Student: The target is an HMA domain-containing protein from Rubrobacteraceae, possibly just one domain of it: MPDVTFLVSDFAGAEESEKLERALTRLEFVDLVNVDAEKGLIAVSYEGGEAELGRIESAIEEAGHTAEPSPGADPDVG

The starting antibody Fv is: VH: EVQLQQSGPELVKPGASVKISCKTSGYDFILFAIYWVKQSLGKSLEWIGGNIPAFGEPTYKQFFKGKATLTVDKSSSTAYMELRSLTSEDSAVYYCARDGSHRVNALYFWGQGTSVTVSS VL: DIVMTQSQKFMSTSVGDRVSVTCKSSQNVKNLVAWYQQKPGQSPKALIYSASNRASGVPDHFTGSGSGTDFTLTISNVQSADLAEYFCQQDRRRPRTFGGGTKLEIK

The two are predicted to dock like this:
């Protein structure tokens, strides 16, 4: 079960972060969501792989935010 | 280059506690979880738990709740595991590890291991 | 917890042979299985992720296959450097459990 931290800018306030948290927790494969709206950080613990990661990214974008998963230090080889 | 550098070997008596450090470099520490793995002699690898440094929210395999405590120090990019009330069953090599990229869900980066020996 | 079973604890082979290390999960884990190589005195090294994708720098004589509950790591044209222990791990659900390991010995 992967853990991913997103860098998400452009939070407008507590209402926007709560909306996003609810949208992510509604995904059936998401176990845990932690949001720090002030720092623009979202940590998501989820069941699955790349397909589920893509659905998380889409949910963030549909909520009106730009989502960038934290980059790995190594080049993507997969 | 991602590196995980663990503290040195520990030889301790039953009932003591130890705190193992895992100093990271080569990436942004707060953006990736650190996982901990136990390997007893002649036995398999056991996943102990993980800690997401951005939030300091540890998760544990149930067996290790109460035995292990996972913490982080963001200022030094260091993760810690404390093992309490040690018995001979806790003698093992302990690793810290990190997943690859978010699209590579395998433990890709490993510390060198910390040997803990509990002897009377 | 999902149990990962490697039924063969030891395998003996010769340089140039083809060997298959098997791993069975107690529940469906989709393709969310990783394989690790551990040489004596070293940390584990990731070989395969998501059942069949080779990790960076892993030689192409290592291949992973399987889905659901049955998984295989195949080592073709075994080399002396492949003397190691091999572990599967599932990553579908916490805890991220490992198989018991398979030690590959070379005659």
């Amino acid at each position: 079960m992967p853990d991913v931290t997103f860098l998400v800018s452009d939070f407008a306030g507590a209402e926007e972060s709560e909306k996003l948290e609810r949208a992510l927790t509604r995904l059936e494969f998401v176990d845990l969501v932690n949001v720090d709206a002030e720092k623009g950080l979202i940590a998501v613990s989820y069941e699955g792989g790349e397909a589920e990661l893509g659905r998380i990214e889409s949910a963030i974008e549909e909520a009106g935010h730009t989502a960038e998963p934290s980059p790995g230090a190594d080049p993507d080889v997969g | 280059e991602v590196q995980l550098q663990q503290s040195g070997p520990e030889l301790v008596k039953p009932g003591a506690s130890v705190k193992i450090s895992c100093k990271t470099s080569g990436y942004d520490f707060i953006l990736f979880a650190i996982y901990w793995v136990k390997q007893s002699l002649g036995k398999s690898l056991e996943w102990i738990g993980g800690n997401i440094p951005a939030f300091g929210e540890p998760t544990y395999k149930q067996f290790f709740k109460g035995k292990a405590t996972l913490t982080v120090d963001k200022s030094s990019s260091t993760a810690y595991m404390e093992l309490r009330s040690l018995t001979s069953e806790d003698s093992a090599v302990y690793y810290c590890a990190r997943d690859g990229s978010h699209r590579v869900n395998a433990l890709y980066f490993w510390g060198q291991g910390t040997s803990v020996t509990v002897s009377s | 917890d999902i149990v990962m079973t490697q039924s063969q604890k030891f395998m003996s082979t010769s340089v140039g042979d083809r060997v298959s290390v098997t791993c069975k999960s107690s529940q469906n884990v989709k393709n969310l299985v990783a394989w690790y190589q551990q040489k004596p005195g070293q940390s584990p090294k990731a070989l395969i992720y998501s059942a069949s994708n080779r990790a960076s720098g892993v030689p192409d004589h290592f291949t992973g296959s399987g889905s659901g509950t049955d998984f295989t790591l195949t080592i073709s044209n075994v080399q002396s450097a492949d003397l190691a222990e091999y572990f599967c791990q599932q990553d579908r659900r916490r805890p991220r459990t490992f198989g018991g390991g398979t030690k590959l010995e070379i005659k």

How does it sit?

Tutor: All structures and binding effects here come from prediction, not laboratory measurement. Numbering runs sequentially along each chain; H: and L: mark the heavy and light chains, and unprefixed residues are the target's.

The heavy loops cover a strand surface, with H:Phe55 against Asn34, Leu41 and Ala43, and H:Tyr35 hydrogen bonding to Asp3. H:His102 lies by Ser70, and H:Arg103 pairs with helix residues Glu50 and Glu57. In CDR-L3, L:Arg92 and L:Arg93 meet Glu47, while L:Arg94 pairs with Asp3 and Asp31.

Student: Does H:H102R help or harm binding?

Tutor: It is predicted to help, and becomes the current lead. In CDR-H3, histidine touches Val4 and Pro69 and hydrogen bonds to Ser70. Arginine stays against Ser70 and bonds to the Thr5 backbone. Its reach and positive charge plausibly suit this acidic target.

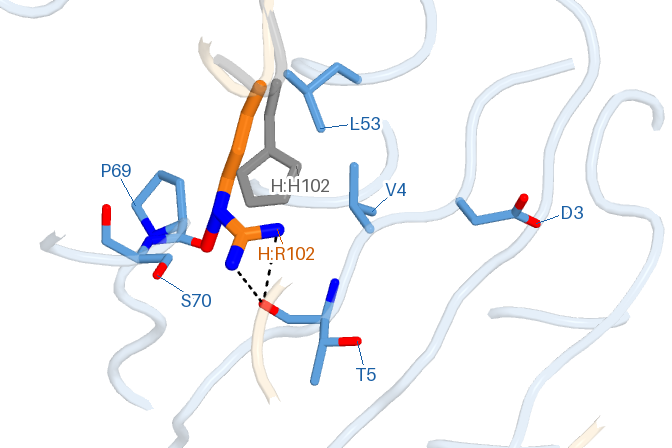
H:H102R near Val4, Thr5 and Ser70, with the old side chain gray, the new one orange and target residues blue. Here and below, any dashes link polar atoms that lie close in one sampled model; the description keeps to bonds found in a majority of the models.

Student: Is H:R102S an improvement over the current lead?

Tutor: No, it is a predicted step backward. Serine loses the Thr5 bond and only grazes its neighbors, probably because it is too short to fill the site.

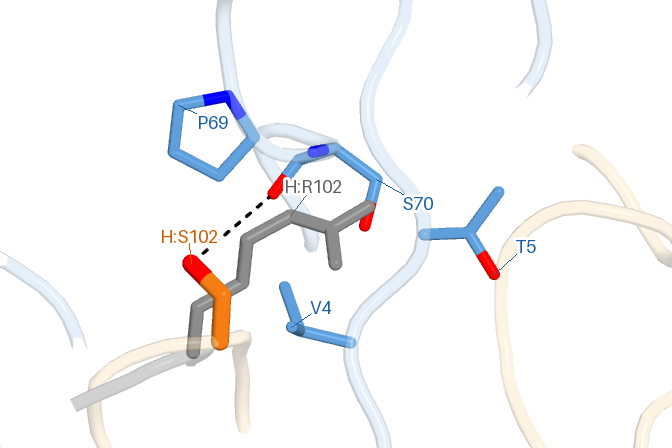
H:R102S with Val4, Thr5, Pro69 and Ser70.

Student: Does H:A54L+H:Y108G raise, lower or preserve binding?

Tutor: It lowers predicted binding. In CDR-H2, leucine rests on Leu41, which alanine only brushes, but H:Phe55 loses that same partner. In CDR-H3, glycine gives up tyrosine's faint contact with Asp76 and may loosen the loop. Either substitution could be responsible.

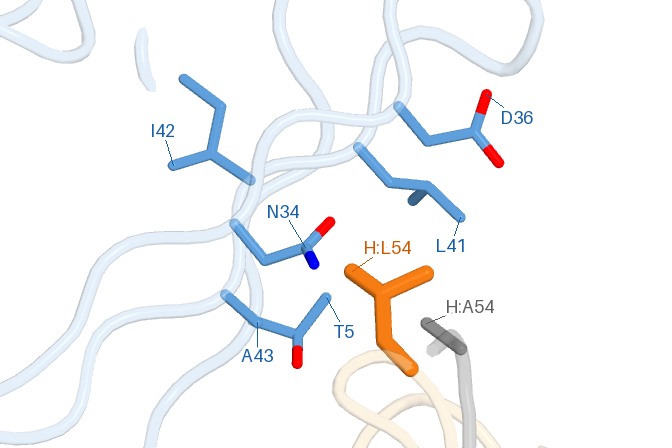
H:A54L with Thr5, Asn34, Leu41 and Ala43.

Student: Does L:L32N undermine what the current lead does well?

Tutor: No, it builds on it in the prediction, and is carried forward. This CDR-L1 leucine leans on Gly48, whereas asparagine hardly meets Gly48 or Gly49. The gains appear elsewhere: L:Arg92 trades its Glu47 salt bridge for a backbone bond with Gly48, and H:Arg102 trades Thr5 for Leu53 and Glu57. A polar side chain may let the loops settle better here.

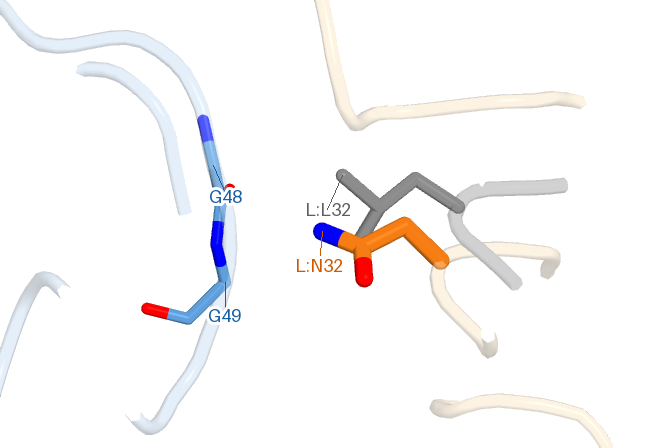
L:L32N beside Gly48 and Gly49.

Student: How does H:L31V+H:A33V affect the thermodynamic favorability of binding?

Tutor: It goes down sharply in the model. In CDR-H1, H:Val31 keeps Pro71, swaps Leu7 for Leu41 and gains a backbone bond to Thr5. H:Val33 presses on Asp3, which alanine only skims, while H:Ile52 loses Asp3. Branched side chains may crowd this spot, but the contacts don't explain so large a drop.

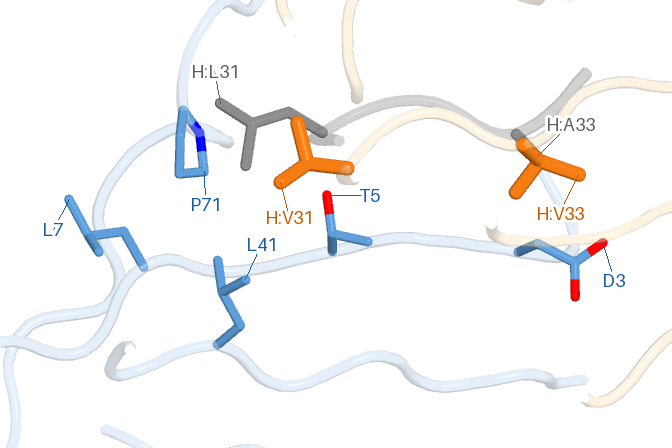
H:L31V+H:A33V with Asp3, Thr5, Leu7, Leu41 and Pro71.

Student: Tell me plainly, does going back with H:R102H help or harm?

Tutor: It harms predicted binding. Arginine now touches Val4, Phe6 and Leu53, pairs with Glu57 and bonds to the Glu68 backbone. Histidine bonds to Thr5 and Ser70 but misses Phe6 and the helix, suggesting that reach matters more than nearby hydrogen bonds.

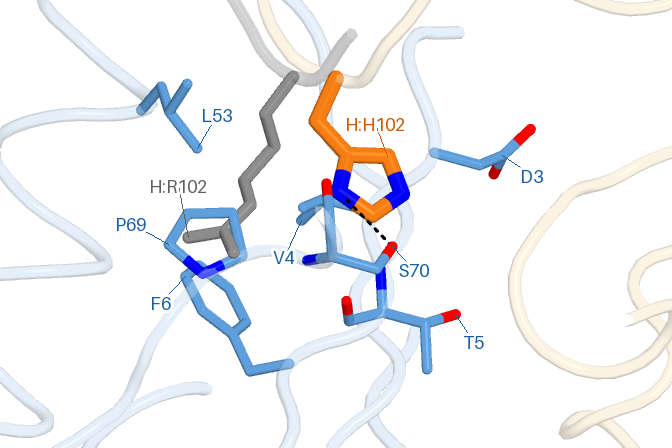
H:R102H with Val4, Thr5, Phe6, Leu53 and Ser70.

Student: Does H:R102L+L:N32Q improve on the current lead?

Tutor: No, the model makes it a step backward. Leucine keeps Val4 and Leu53 but cannot make arginine's polar links to Glu57 and Glu68. Glutamine gains bonds to the Gly48 and Gly49 backbone. I suspect the missing arginine, given the other replacements there, though this pair cannot prove it.

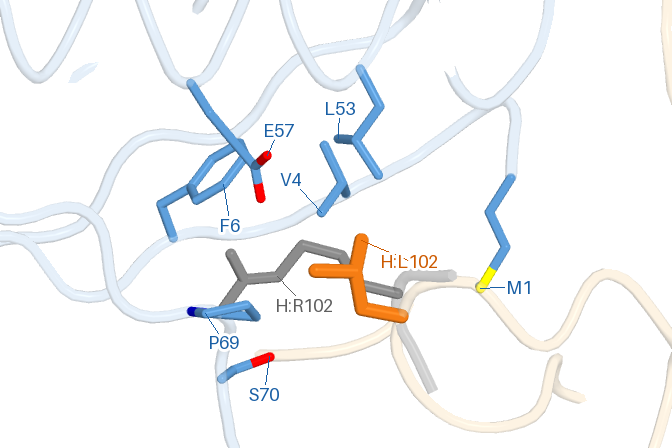
H:R102L with Val4, Phe6, Leu53 and Glu57.

Student: Is binding raised, lowered or preserved by L:R94F?

Tutor: It is predicted to fall steeply. Arginine pairs with Asp3 and Asp31, and phenylalanine has no charge to offer them. The model cannot place this candidate reliably, so its new contacts are unknown, but leaving those acids unpartnered is a likely cause.

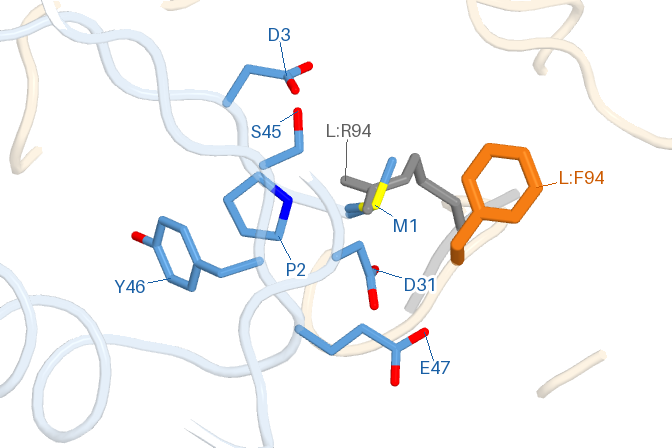
L:R94F with Asp3, Asp31, Ser45 and Glu47.

Student: Does H:F55L+L:R96W undermine the current lead?

Tutor: No, it is predicted to build on it, and both substitutions are kept. In CDR-H2, leucine retains Ala43 and shifts from Asn34 and Val35 to Leu32 and Val33, while H:Ala54 gains a backbone bond to Asn34. In CDR-L3, tryptophan covers Met1 and Pro2, where arginine has no lasting contact. H:Tyr35 and H:Leu107 also close around Met1. Better nonpolar burial may outweigh the salt bridges lost by H:Arg102 and L:Arg93, though neither substitution can be credited alone.

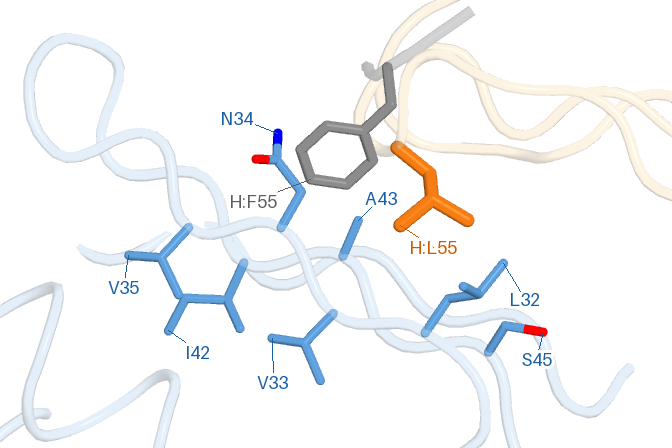
H:F55L with Leu32, Val33, Asn34, Val35 and Ala43.

Student: What does H:A54S+L:W96Y do to the favorability of binding?

Tutor: The computed favorability is essentially unaffected, so the current lead stays. Serine keeps the Asn34 backbone bond but loses alanine's contact with Thr5 and Leu41. Tyrosine still covers Met1 and Pro2 and adds a bond to Asp3. Gains and losses may cancel.

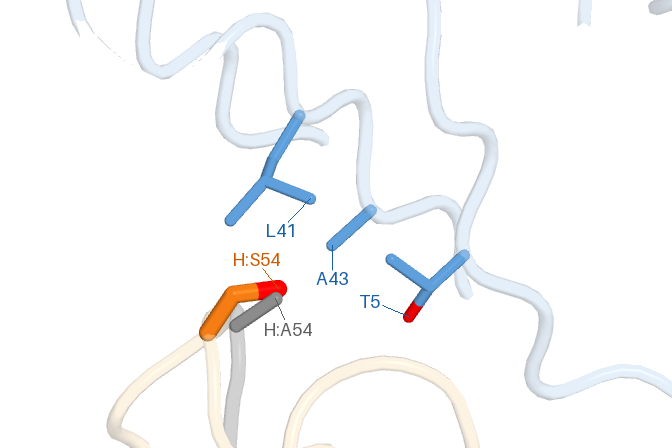
H:A54S with Thr5, Leu41 and Ala43.

Student: Does L:R93K+L:W96Y help or harm?

Tutor: Neither, really, by the prediction. Lysine sits closer against Glu47 than arginine does, while L:Arg94 loses some hold there. Tyrosine again covers Met1 and Pro2 and bonds to Asp3, suggesting either aromatic ring can serve.

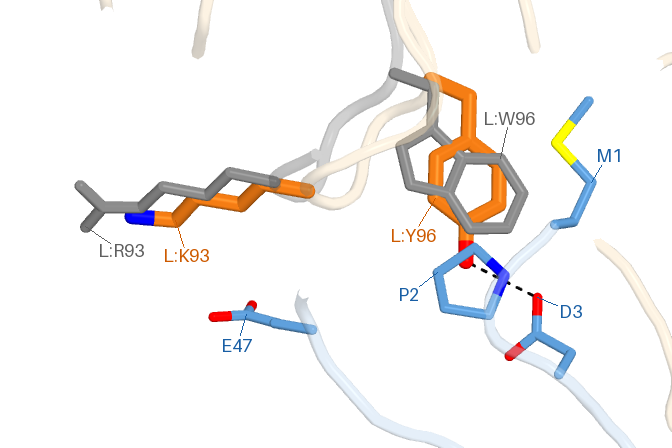
L:R93K+L:W96Y with Met1, Pro2, Asp3 and Glu47.

Student: Is H:S101N an improvement?

Tutor: No, it is modelled as on par. Both small polar residues merely skirt Ser70, Pro71 and Ala73, so this CDR-H3 position seems to contribute little.

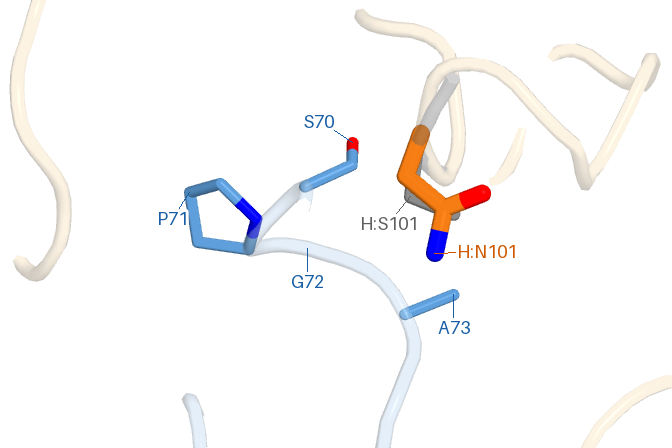
H:S101N with Ser70, Pro71, Gly72 and Ala73.

Student: Does H:F32Y raise, lower or preserve binding?

Tutor: It preserves predicted binding. In CDR-H1, phenylalanine rests against Pro71 and Ala73. Tyrosine meets them more loosely, and its hydroxyl finds no partner, so snug contact here appears dispensable.

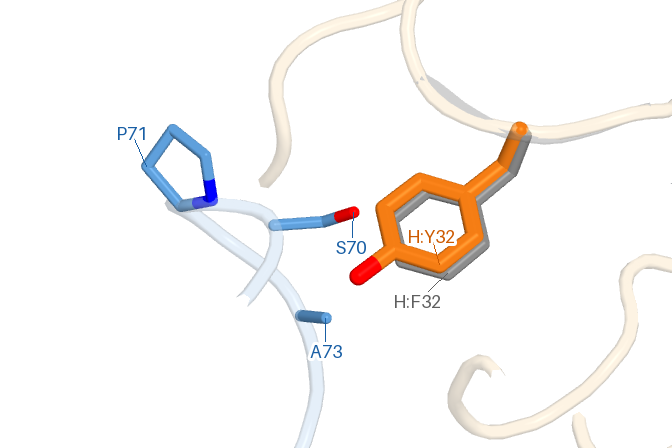
H:F32Y with Ser70, Pro71 and Ala73.

Student: Does L:D91S undermine the current lead?

Tutor: No, it keeps pace in the model. Aspartate touches Met1 and Pro2, and serine retains Met1. The negative charge in CDR-L3 seems unnecessary.

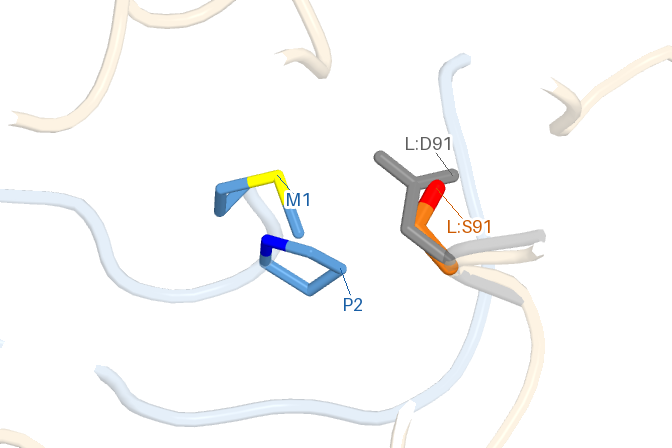
L:D91S beside Met1 and Pro2.

Student: And how does H:R103Y+L:R93K affect favorability?

Tutor: The prediction is about unchanged. Tyrosine keeps Leu53, adds Ser70 and replaces the Glu57 salt bridge with a hydrogen bond, perhaps a fair exchange. Lysine, like arginine, only brushes Glu47.

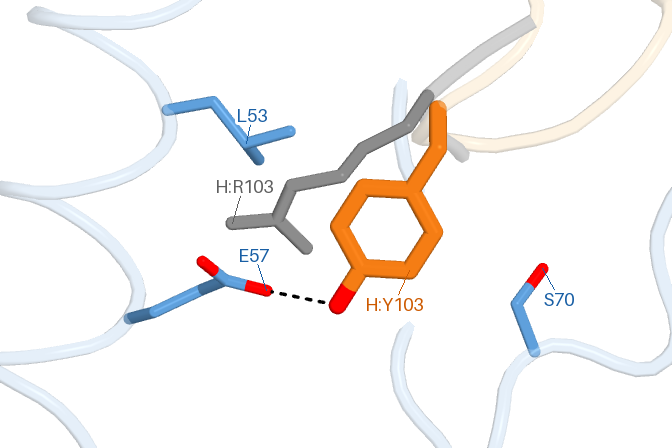
H:R103Y with Leu53, Glu57 and Ser70.

Student: Which design comes out best overall?

Tutor: The one carrying H:H102R+H:F55L+L:L32N+L:R96W. It has a confidently modelled interface and is predicted to bind far better than the start: VH: EVQLQQSGPELVKPGASVKISCKTSGYDFILFAIYWVKQSLGKSLEWIGGNIPALGEPTYKQFFKGKATLTVDKSSSTAYMELRSLTSEDSAVYYCARDGSRRVNALYFWGQGTSVTVSS VL: DIVMTQSQKFMSTSVGDRVSVTCKSSQNVKNNVAWYQQKPGQSPKALIYSASNRASGVPDHFTGSGSGTDFTLTISNVQSADLAEYFCQQDRRRPWTFGGGTKLEIK

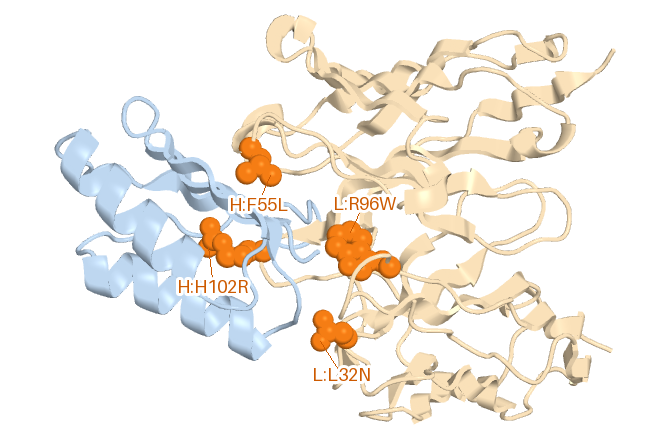
The final complex, with the target pale blue, the binder pale orange and side chains that differ from the start as orange spheres.

Student: So what does this target want from a binder?

Tutor: The predictions favor long, positive side chains at two anchors: L:Arg94 against Asp3 and Asp31, and H:Arg102 reaching across Val4, Phe6 and Leu53 while bonding to the Glu68 backbone. They favor polar asparagine over leucine at L:32, beside Gly48. As a pair, they favor leucine at H:55 on the Leu32, Val33 and Ala43 patch and an aromatic at L:96 over Met1 and Pro2.

There is latitude at H:32, H:101, H:103, L:91 and L:93. The predictions argue against phenylalanine at L:94, shorter residues at H:102, valines at H:31 and H:33 together, and leucine at H:54 combined with glycine at H:108.